User: Which surface does this minibinder cover on its target, a PTS EIIA type-4 domain-containing protein from Thermoanaerobacteraceae?

Target: MKVIIVTHGPLARAFVESAKLILGDTVDSYVDIIDFYPYDSMETIKEKIRFQIELLDKRENNVIVLTDLKGGTPFNAAVSLLQDYKFYLIAGINLPMLLEILLTSSEELDSKIIQKIVEIARENITVMYLG

Starting binder: GRAERRAKRRRALDVLALEYEQAIAAGPGSEDARVGARQIKKSYERYRRLNPDTSDRTPRERAIEALLDEIAADPDEFLRRVQ

Modelled complex:
């Protein structure tokens, strides 16, 4: 399993560092990051994502691309690659989503488990009132 | 086939060269440069495992790989040296 996090600015880096605090340094073996800044083009980000996908060895057969904003340049670059590469694309990363992905066995990963991970991520967004 | 493999190799080296240029542009002493250089090392080590035979490199590819070899050996030392 390979996870590619593509975000505006240093957000992907921060997610990896936070995940390492909880799960340990082995997170680095599963996750690669791509920072998007205003000086990058969509084509640049697309080529960086393609590069990471093409570095897979034969034992890494599942790819998950995580982006911050749905409809942003990282998201659109990843969408453009779906015609040529097989991977799951999830926008709206949060820490529960990333942790749940990293705790999922690569052999068990399928579209049903991806949907369950998205549900867990949404359920962790909540509001509390003290009256 | 062979042509496809060479195309993938060229694209990989183009991305790694760009990531180097971006790290240096951020300033060799910056946090962005340090993170970028370490990511280059990680990705280049995978690249070498997938592309072990270097006998068919163009002069440009050899120059890029020589630079990447230096970065991967010690990213932090490389950045200090180029400041």
């Amino acid at each position: 399993m390979k996870v590619i996090i593509v975000t505006h600015g240093p957000l992907a880096r921060a997610f990896v560092e936070s995940a390492k605090l909880i799960l340990g340094d082995t997170v680095d073996s599963y996750v690669d990051i791509i920072d998007f800044y205003p000086y990058d083009s969509m084509e640049t980000i697309k080529e960086k994502i393609r590069f990471q996908i093409e570095l897979l060895d034969k034992r890494e057969n599942n790819v998950i691309v995580l982006t911050d904003l749905k409809g942003g340049t990282p998201f659109n670059a990843a969408v453009s690659l779906l015609q040529d590469y097989k991977f799951y694309l999830i926008a709206g990363i949060n820490l529960p989503m990333l942790l749940e992905i990293l705790l999922t066995s690569s052999e068990e990963l399928d579209s049903k488990i991806i949907q369950k991970i998205v549900e867990i991520a949404r359920e962790n967004i909540t509001v509390m009132y003290l009256g | 086939g062979r042509a496809e493999r060479r195309a993938k190799r060229r694209r990989a080296l183009d991305v790694l060269a760009l990531e180097y240029e971006q790290a240096i542009a951020a300033g060799p002493g910056s946090e962005d440069a340090r993170v970028g250089a370490r990511q280059i090392k990680k990705s280049y080590e995978r690249y070498r495992r997938l592309n072990p035979d270097t006998s068919d490199r163009t002069p440009r590819e050899r120059a890029i790989e020589a630079l990447l070899d230096e970065i991967a050996a010690d990213p932090d030392e490389f950045l200090r040296r180029v400041q």

Model: Two binder helices lie across a target helix bearing Phe51 and Leu55 and a strand bearing Asp32 and Ile33, with the target's charged Arg13, Lys48 and Glu54 nearby. All structures and binding effects here are computed, not measured.

User: Binder Gln39 rests on target Ile33, and binder Leu50 on target Leu55. What happens to binding with Gln39→Arg and Leu50→Phe?

Model: It likely goes down, so the starting design stays. The arginine adds a salt bridge to target Asp35 and the phenylalanine reaches target Leu56, gains that don't explain the decline.

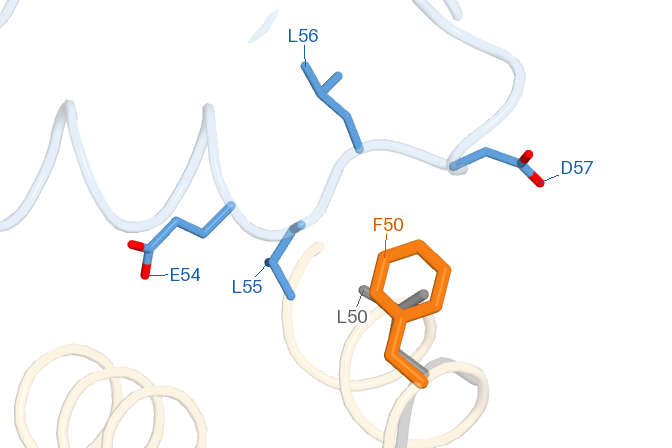
Leu50→Phe, old side chain gray and new orange, with target Glu54, Leu55, Leu56 and Asp57 in blue. The close-ups each come from a single predicted structure, whose polar contacts are dashed; the description keeps to bonds found in a majority of the models.

User: Binder Leu16 touches target Phe51, and binder Leu50 target Leu55. Is Leu16→Phe with Leu50→Ile stronger, weaker or unchanged?

Model: Stronger, by prediction, and both carry forward into the best design so far, the basis for comparison. Each keeps its partner. Aromatic packing or isoleucine's branched shape may fit this hydrophobic patch better, but neither is isolated.

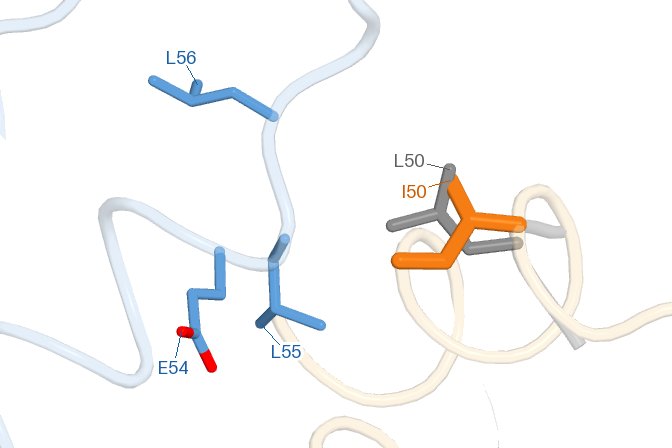
Leu50→Ile beside target Glu54, Leu55 and Leu56.

User: Binder Val35 touches target Arg13. Binder Lys42 pairs with target Asp32 and hydrogen-bonds to the target backbone at Asp28 and Val31. Would Val35→Glu with Lys42→Arg leave binding unaffected?

Model: No, predicted binding drops sharply. The arginine keeps the salt bridge but loses the backbone bonds. The glutamate pairs with target Arg13, which loses binder Asp32, and approaches target Glu17. Lost anchoring or repulsion could be responsible.

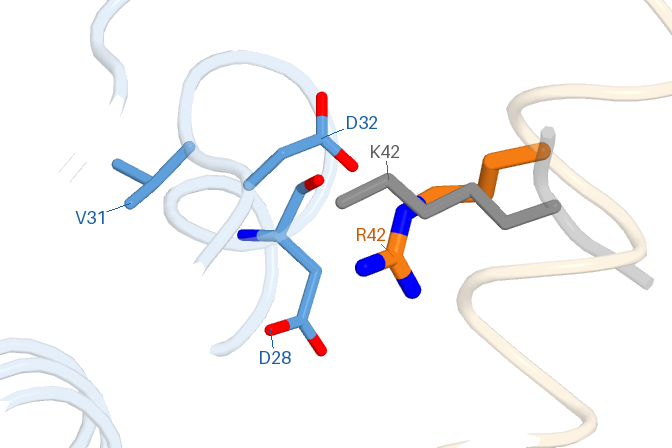
Lys42→Arg beside target Asp28, Val31 and Asp32.

User: Binder Val15 lies against target Glu47 and Phe51, while binder Gln39 touches target Ile33 and bonds to its backbone. What happens with Val15→Arg and Gln39→His?

Model: Binding likely falls a long way. The mutant cannot be placed reliably, so its contacts are unknown. Arginine may be too large and polar for valine's spot.

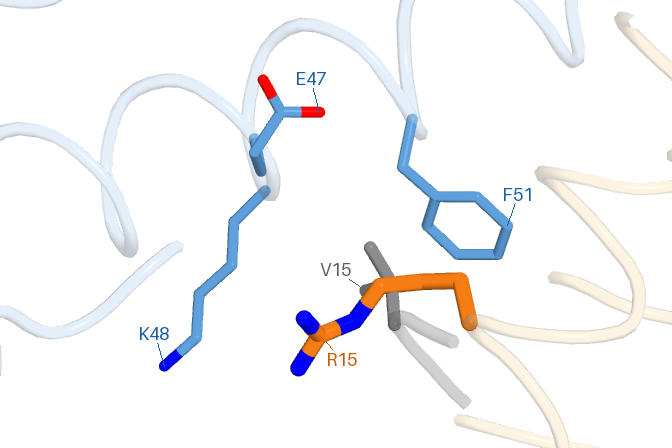
Val15→Arg with target Glu47, Lys48 and Phe51.

User: Binder Glu19 grazes target Lys48 and Phe51. Binder Arg46, near target Lys2, pairs with target Asp32 and hydrogen-bonds to target Gln52. Where does Glu19→His with Arg46→Lys belong: stronger, weaker or unchanged?

Model: Weaker, as modelled. The histidine leans on target Lys48, and the new lysine keeps the salt bridge but not the hydrogen bond. Charge alone may not replace arginine's broad bonding group.

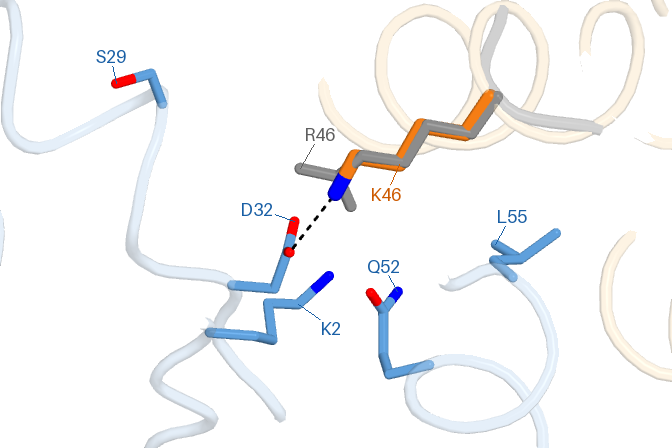
Arg46→Lys among target Lys2, Ser29, Asp32, Gln52 and Leu55.

User: The binder's own Asp32 pairs with target Arg13, and its Tyr47 touches target Leu55. Is binding indifferent to Asp32→Val with Tyr47→Glu?

Model: No, it is expected to drop steeply, and no dependable arrangement emerges. Removing a salt bridge and putting a charge beside leucine could both hurt.

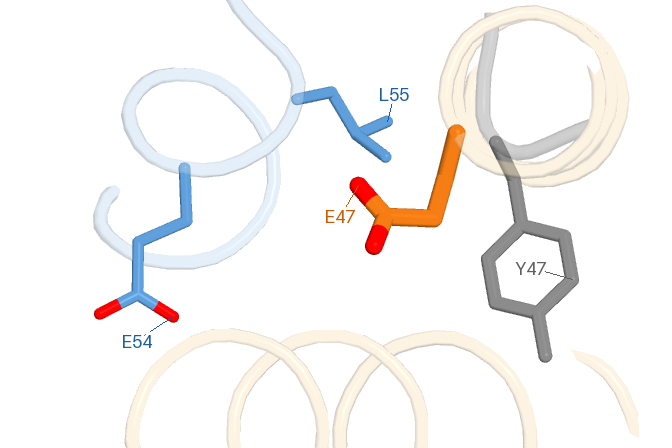
Tyr47→Glu, overlaid on the earlier design's pose, with target Glu54 and Leu55.

User: Binder Lys42 and Arg46 both pair with target Asp32. What do Lys42→Tyr and Arg46→His do to binding?

Model: It likely goes far down. The mutant's placement is uncertain, but neither replacement is reliably positive, which probably leaves that aspartate without its partners.

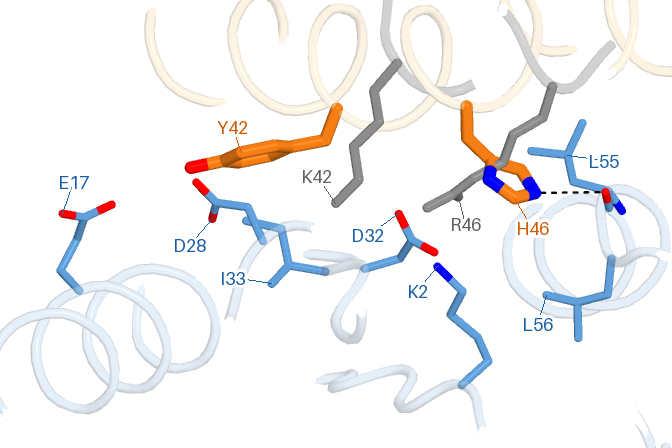
Arg46→His and Lys42→Tyr with target Lys2, Glu17, Asp28, Asp32, Ile33, Leu55 and Leu56.

User: Binder Ala12 touches target Phe51, and binder Val35 target Arg13. Does Ala12→Leu with Val35→Tyr make a stronger binder, a weaker one, or no difference?

Model: A stronger one, by prediction, and both join the best design so far. The leucine spans target Phe51 and Leu55, and the tyrosine spans target Arg13 and Ile33. Together they plausibly bury more surface, outweighing hydrogen bonds lost by binder Gln39 and Ser43.

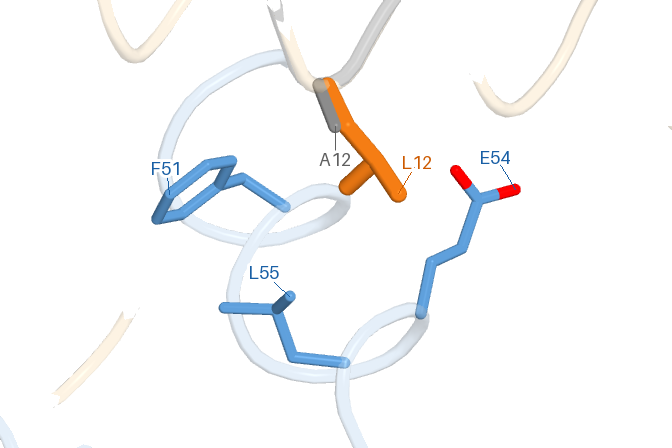
Ala12→Leu beside target Phe51, Glu54 and Leu55.

User: Binder Phe16 meets target Phe51, while binder Arg46 pairs with target Asp32 and touches target Leu55. Would Phe16→Met with Arg46→His leave binding as it is?

Model: No, computed binding drops. Both packing contacts survive, but histidine makes no salt bridge. That loss, or losing phenylalanine's ring, may be the cost.

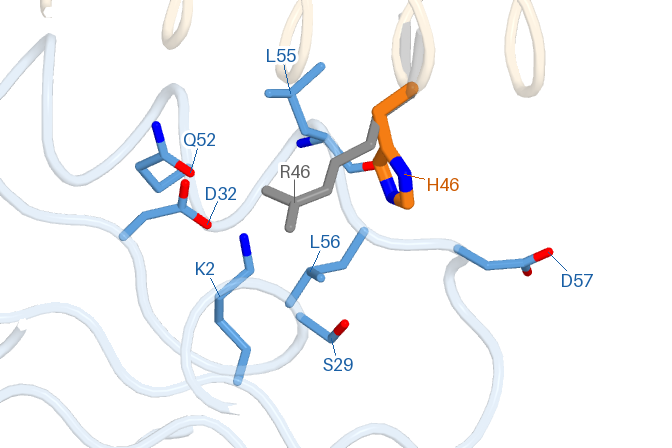
Arg46→His among target Lys2, Ser29, Asp32, Gln52 and Leu55.

User: Binder Lys8 touches target Glu54 and bonds to its backbone, and binder Leu12 covers target Phe51 and Leu55. How does binding respond to Lys8→Ile with Leu12→Phe?

Model: It likely declines. The phenylalanine additionally reaches target Glu54, but the isoleucine only skims that residue, and binder Val15 leaves target Glu47. The lost charge and hydrogen bond may matter, or the ring may be too bulky.

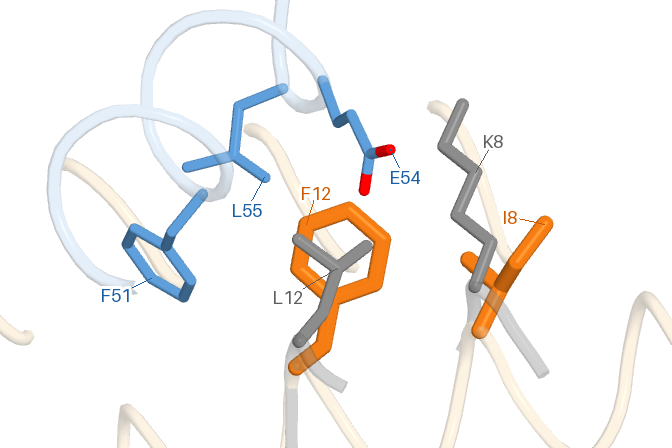
Leu12→Phe and Lys8→Ile beside target Phe51, Glu54 and Leu55.

User: Binder Phe16 sits on target Phe51, and binder Leu18 just brushes target Thr44 and Lys48. How would you sort Phe16→Tyr with Leu18→Arg: stronger, weaker or unchanged?

Model: Much weaker in the prediction, with no trustworthy bound structure. Burying a hydroxyl or bringing positive charge toward target Lys48 could be costly, though both are guesses.

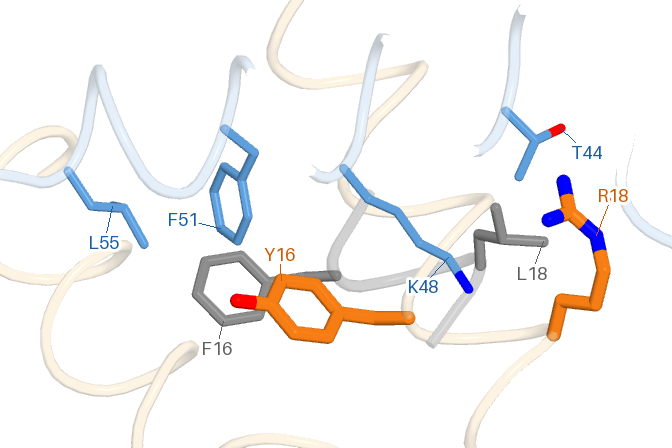
Phe16→Tyr and Leu18→Arg with target Thr44, Lys48, Phe51 and Leu55.

User: Binder Glu19 now pairs with target Lys48, and binder Lys42 holds target Asp32 and the nearby backbone. Is it true that Glu19→Thr with Lys42→Glu leaves binding unaffected?

Model: No, modelled binding falls heavily. The threonine finds no lasting contact, and the new glutamate faces target Asp32 without the backbone bonds, probably turning attraction into repulsion.

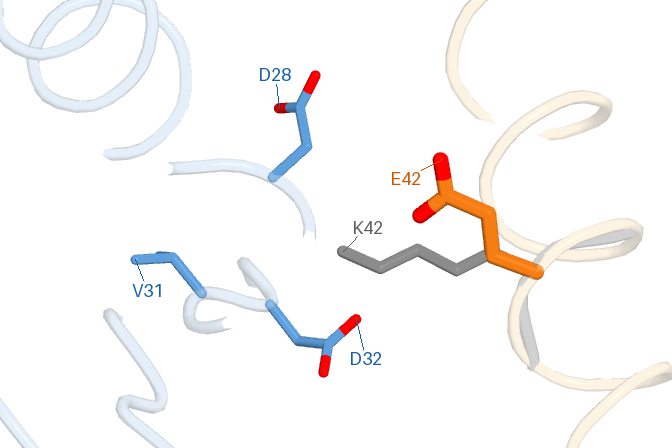
Lys42→Glu beside target Asp28, Val31 and Asp32.

User: Binder Arg11 lies against target Arg50 and pairs with target Glu54, while binder Arg46 engages target Asp32 and Leu55. What happens with Arg11→Pro and Arg46→Glu?

Model: Binding likely plunges. Both salt bridges vanish, binder Lys8 leaves target Glu54, and binder Leu12 leaves target Leu55. Proline may distort the helix, and glutamate probably suits the acidic strand poorly.

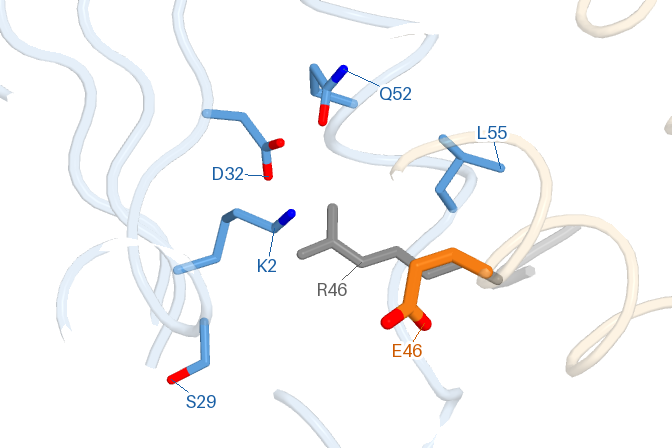
Arg46→Glu among target Lys2, Ser29, Asp32, Gln52 and Leu55.

User: Binder Lys8 bonds to the backbone of target Glu54, and binder Gln22 hydrogen-bonds to target Asp40 and Lys48. Is Lys8→Arg with Gln22→Glu stronger, weaker or unchanged?

Model: It is predicted stronger, and both enter the best design so far. The arginine touches target Glu54 without the backbone bond, and the glutamate forms a salt bridge with target Lys48. That attraction may outweigh repulsion from target Asp40, though either mutation could supply the gain.

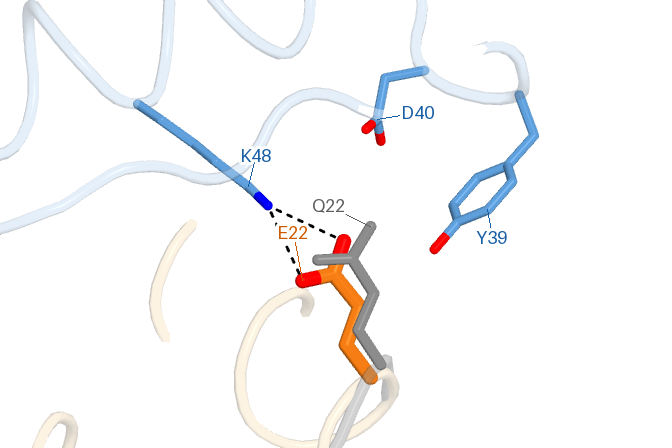
Gln22→Glu beside target Tyr39, Asp40 and Lys48.

User: Binder Leu12 covers target Phe51 and Leu55, and binder Asp32 pairs with target Arg13. Would binding hold steady with Leu12→Tyr and Asp32→Asn?

Model: No, a large drop is expected. The tyrosine leaves target Leu55 and hydrogen-bonds to target Glu54, which loses binder Arg8. The asparagine only hydrogen-bonds to target Arg13. These bonds seem poor substitutes for hydrophobic packing and a charge pair.

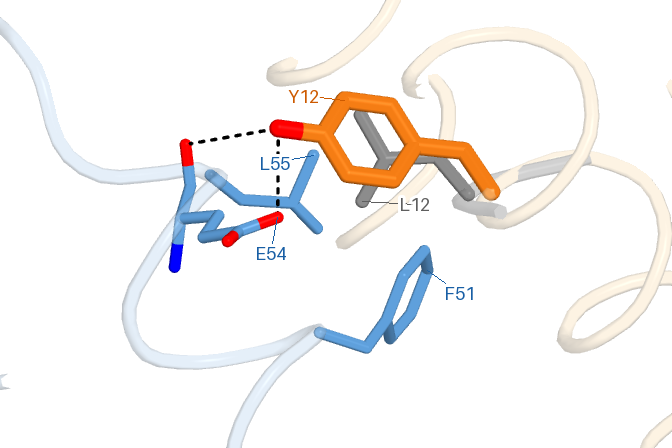
Leu12→Tyr beside target Phe51, Glu54 and Leu55.

User: Binder Tyr35 lies over target Arg13 and Ile33, and binder Gln39 hardly reaches target Asp32. What becomes of binding with Tyr35→Glu and Gln39→Lys?

Model: It likely weakens greatly. The lysine bonds to the backbone of target Ile33, but the glutamate scarcely meets target Arg13. Losing the ring's broad contact is a plausible cause.

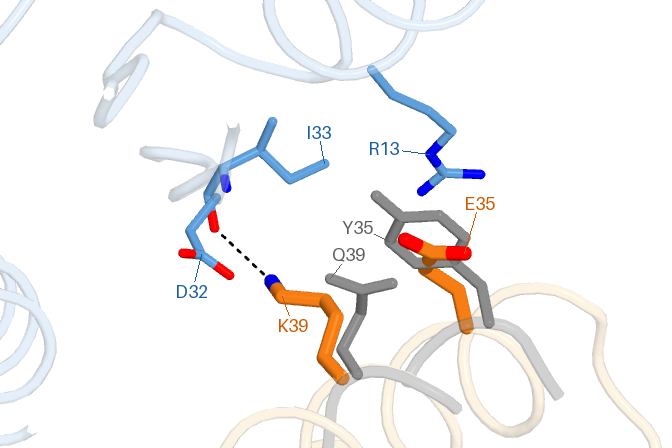
Tyr35→Glu and Gln39→Lys beside target Arg13, Asp32 and Ile33.

User: Binder Phe16 contacts target Phe51, and binder Asp32 pairs with target Arg13. Which bin fits Phe16→Met with Asp32→Glu: stronger, weaker or unchanged?

Model: Far weaker, as computed. Both interactions persist, so the contacts don't explain it. Side-chain shape and length may matter.

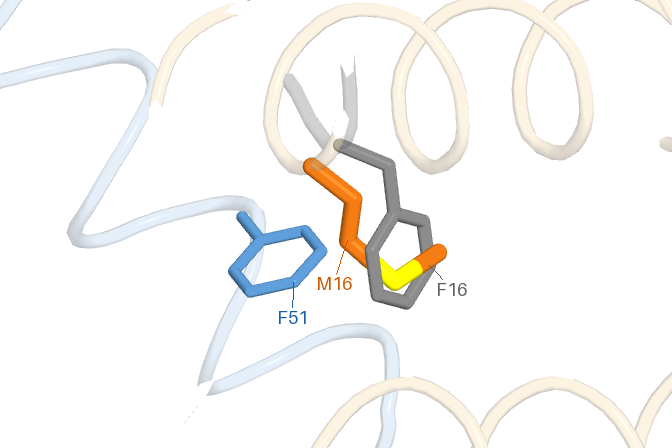
Phe16→Met beside target Phe51.

User: Which design comes out best overall?

Model: The one carrying Lys8→Arg, Ala12→Leu, Leu16→Phe, Gln22→Glu, Val35→Tyr and Leu50→Ile. It is predicted to bind far better than the start, with a confidently modelled interface.

Its sequence: GRAERRARRRRLLDVFALEYEEAIAAGPGSEDARYGARQIKKSYERYRRINPDTSDRTPRERAIEALLDEIAADPDEFLRRVQ

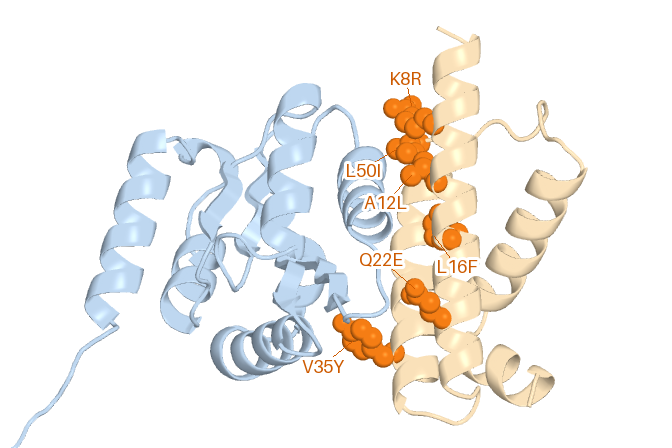
The whole final complex, target pale blue and binder pale orange, with side chains that differ from the start as orange spheres.

User: What does this target want from a binder?

Model: The predictions favor hydrophobic cover over target Phe51 and Leu55, from binder Leu12, Val15, Phe16 and Ile50, plus binder Tyr35 across target Arg13 and Ile33. Around that they favor complementary charges: binder Lys42 and Arg46 at target Asp32, binder Arg8 and Arg11 near target Glu54, binder Glu22 at target Lys48, and binder Asp32 at target Arg13.

Because the mutations come in pairs, individual blame is tentative. Still, the predictions argue against acids at binder positions 35, 42 and 46, aromatic rings at 12 and 50, proline in the contact helix, and new charges on the hydrophobic patch. Even conservative swaps such as Lys42→Arg, Arg46→Lys, Asp32→Glu and Phe16→Tyr appear only in mutants predicted weaker, so shape seems to count alongside charge.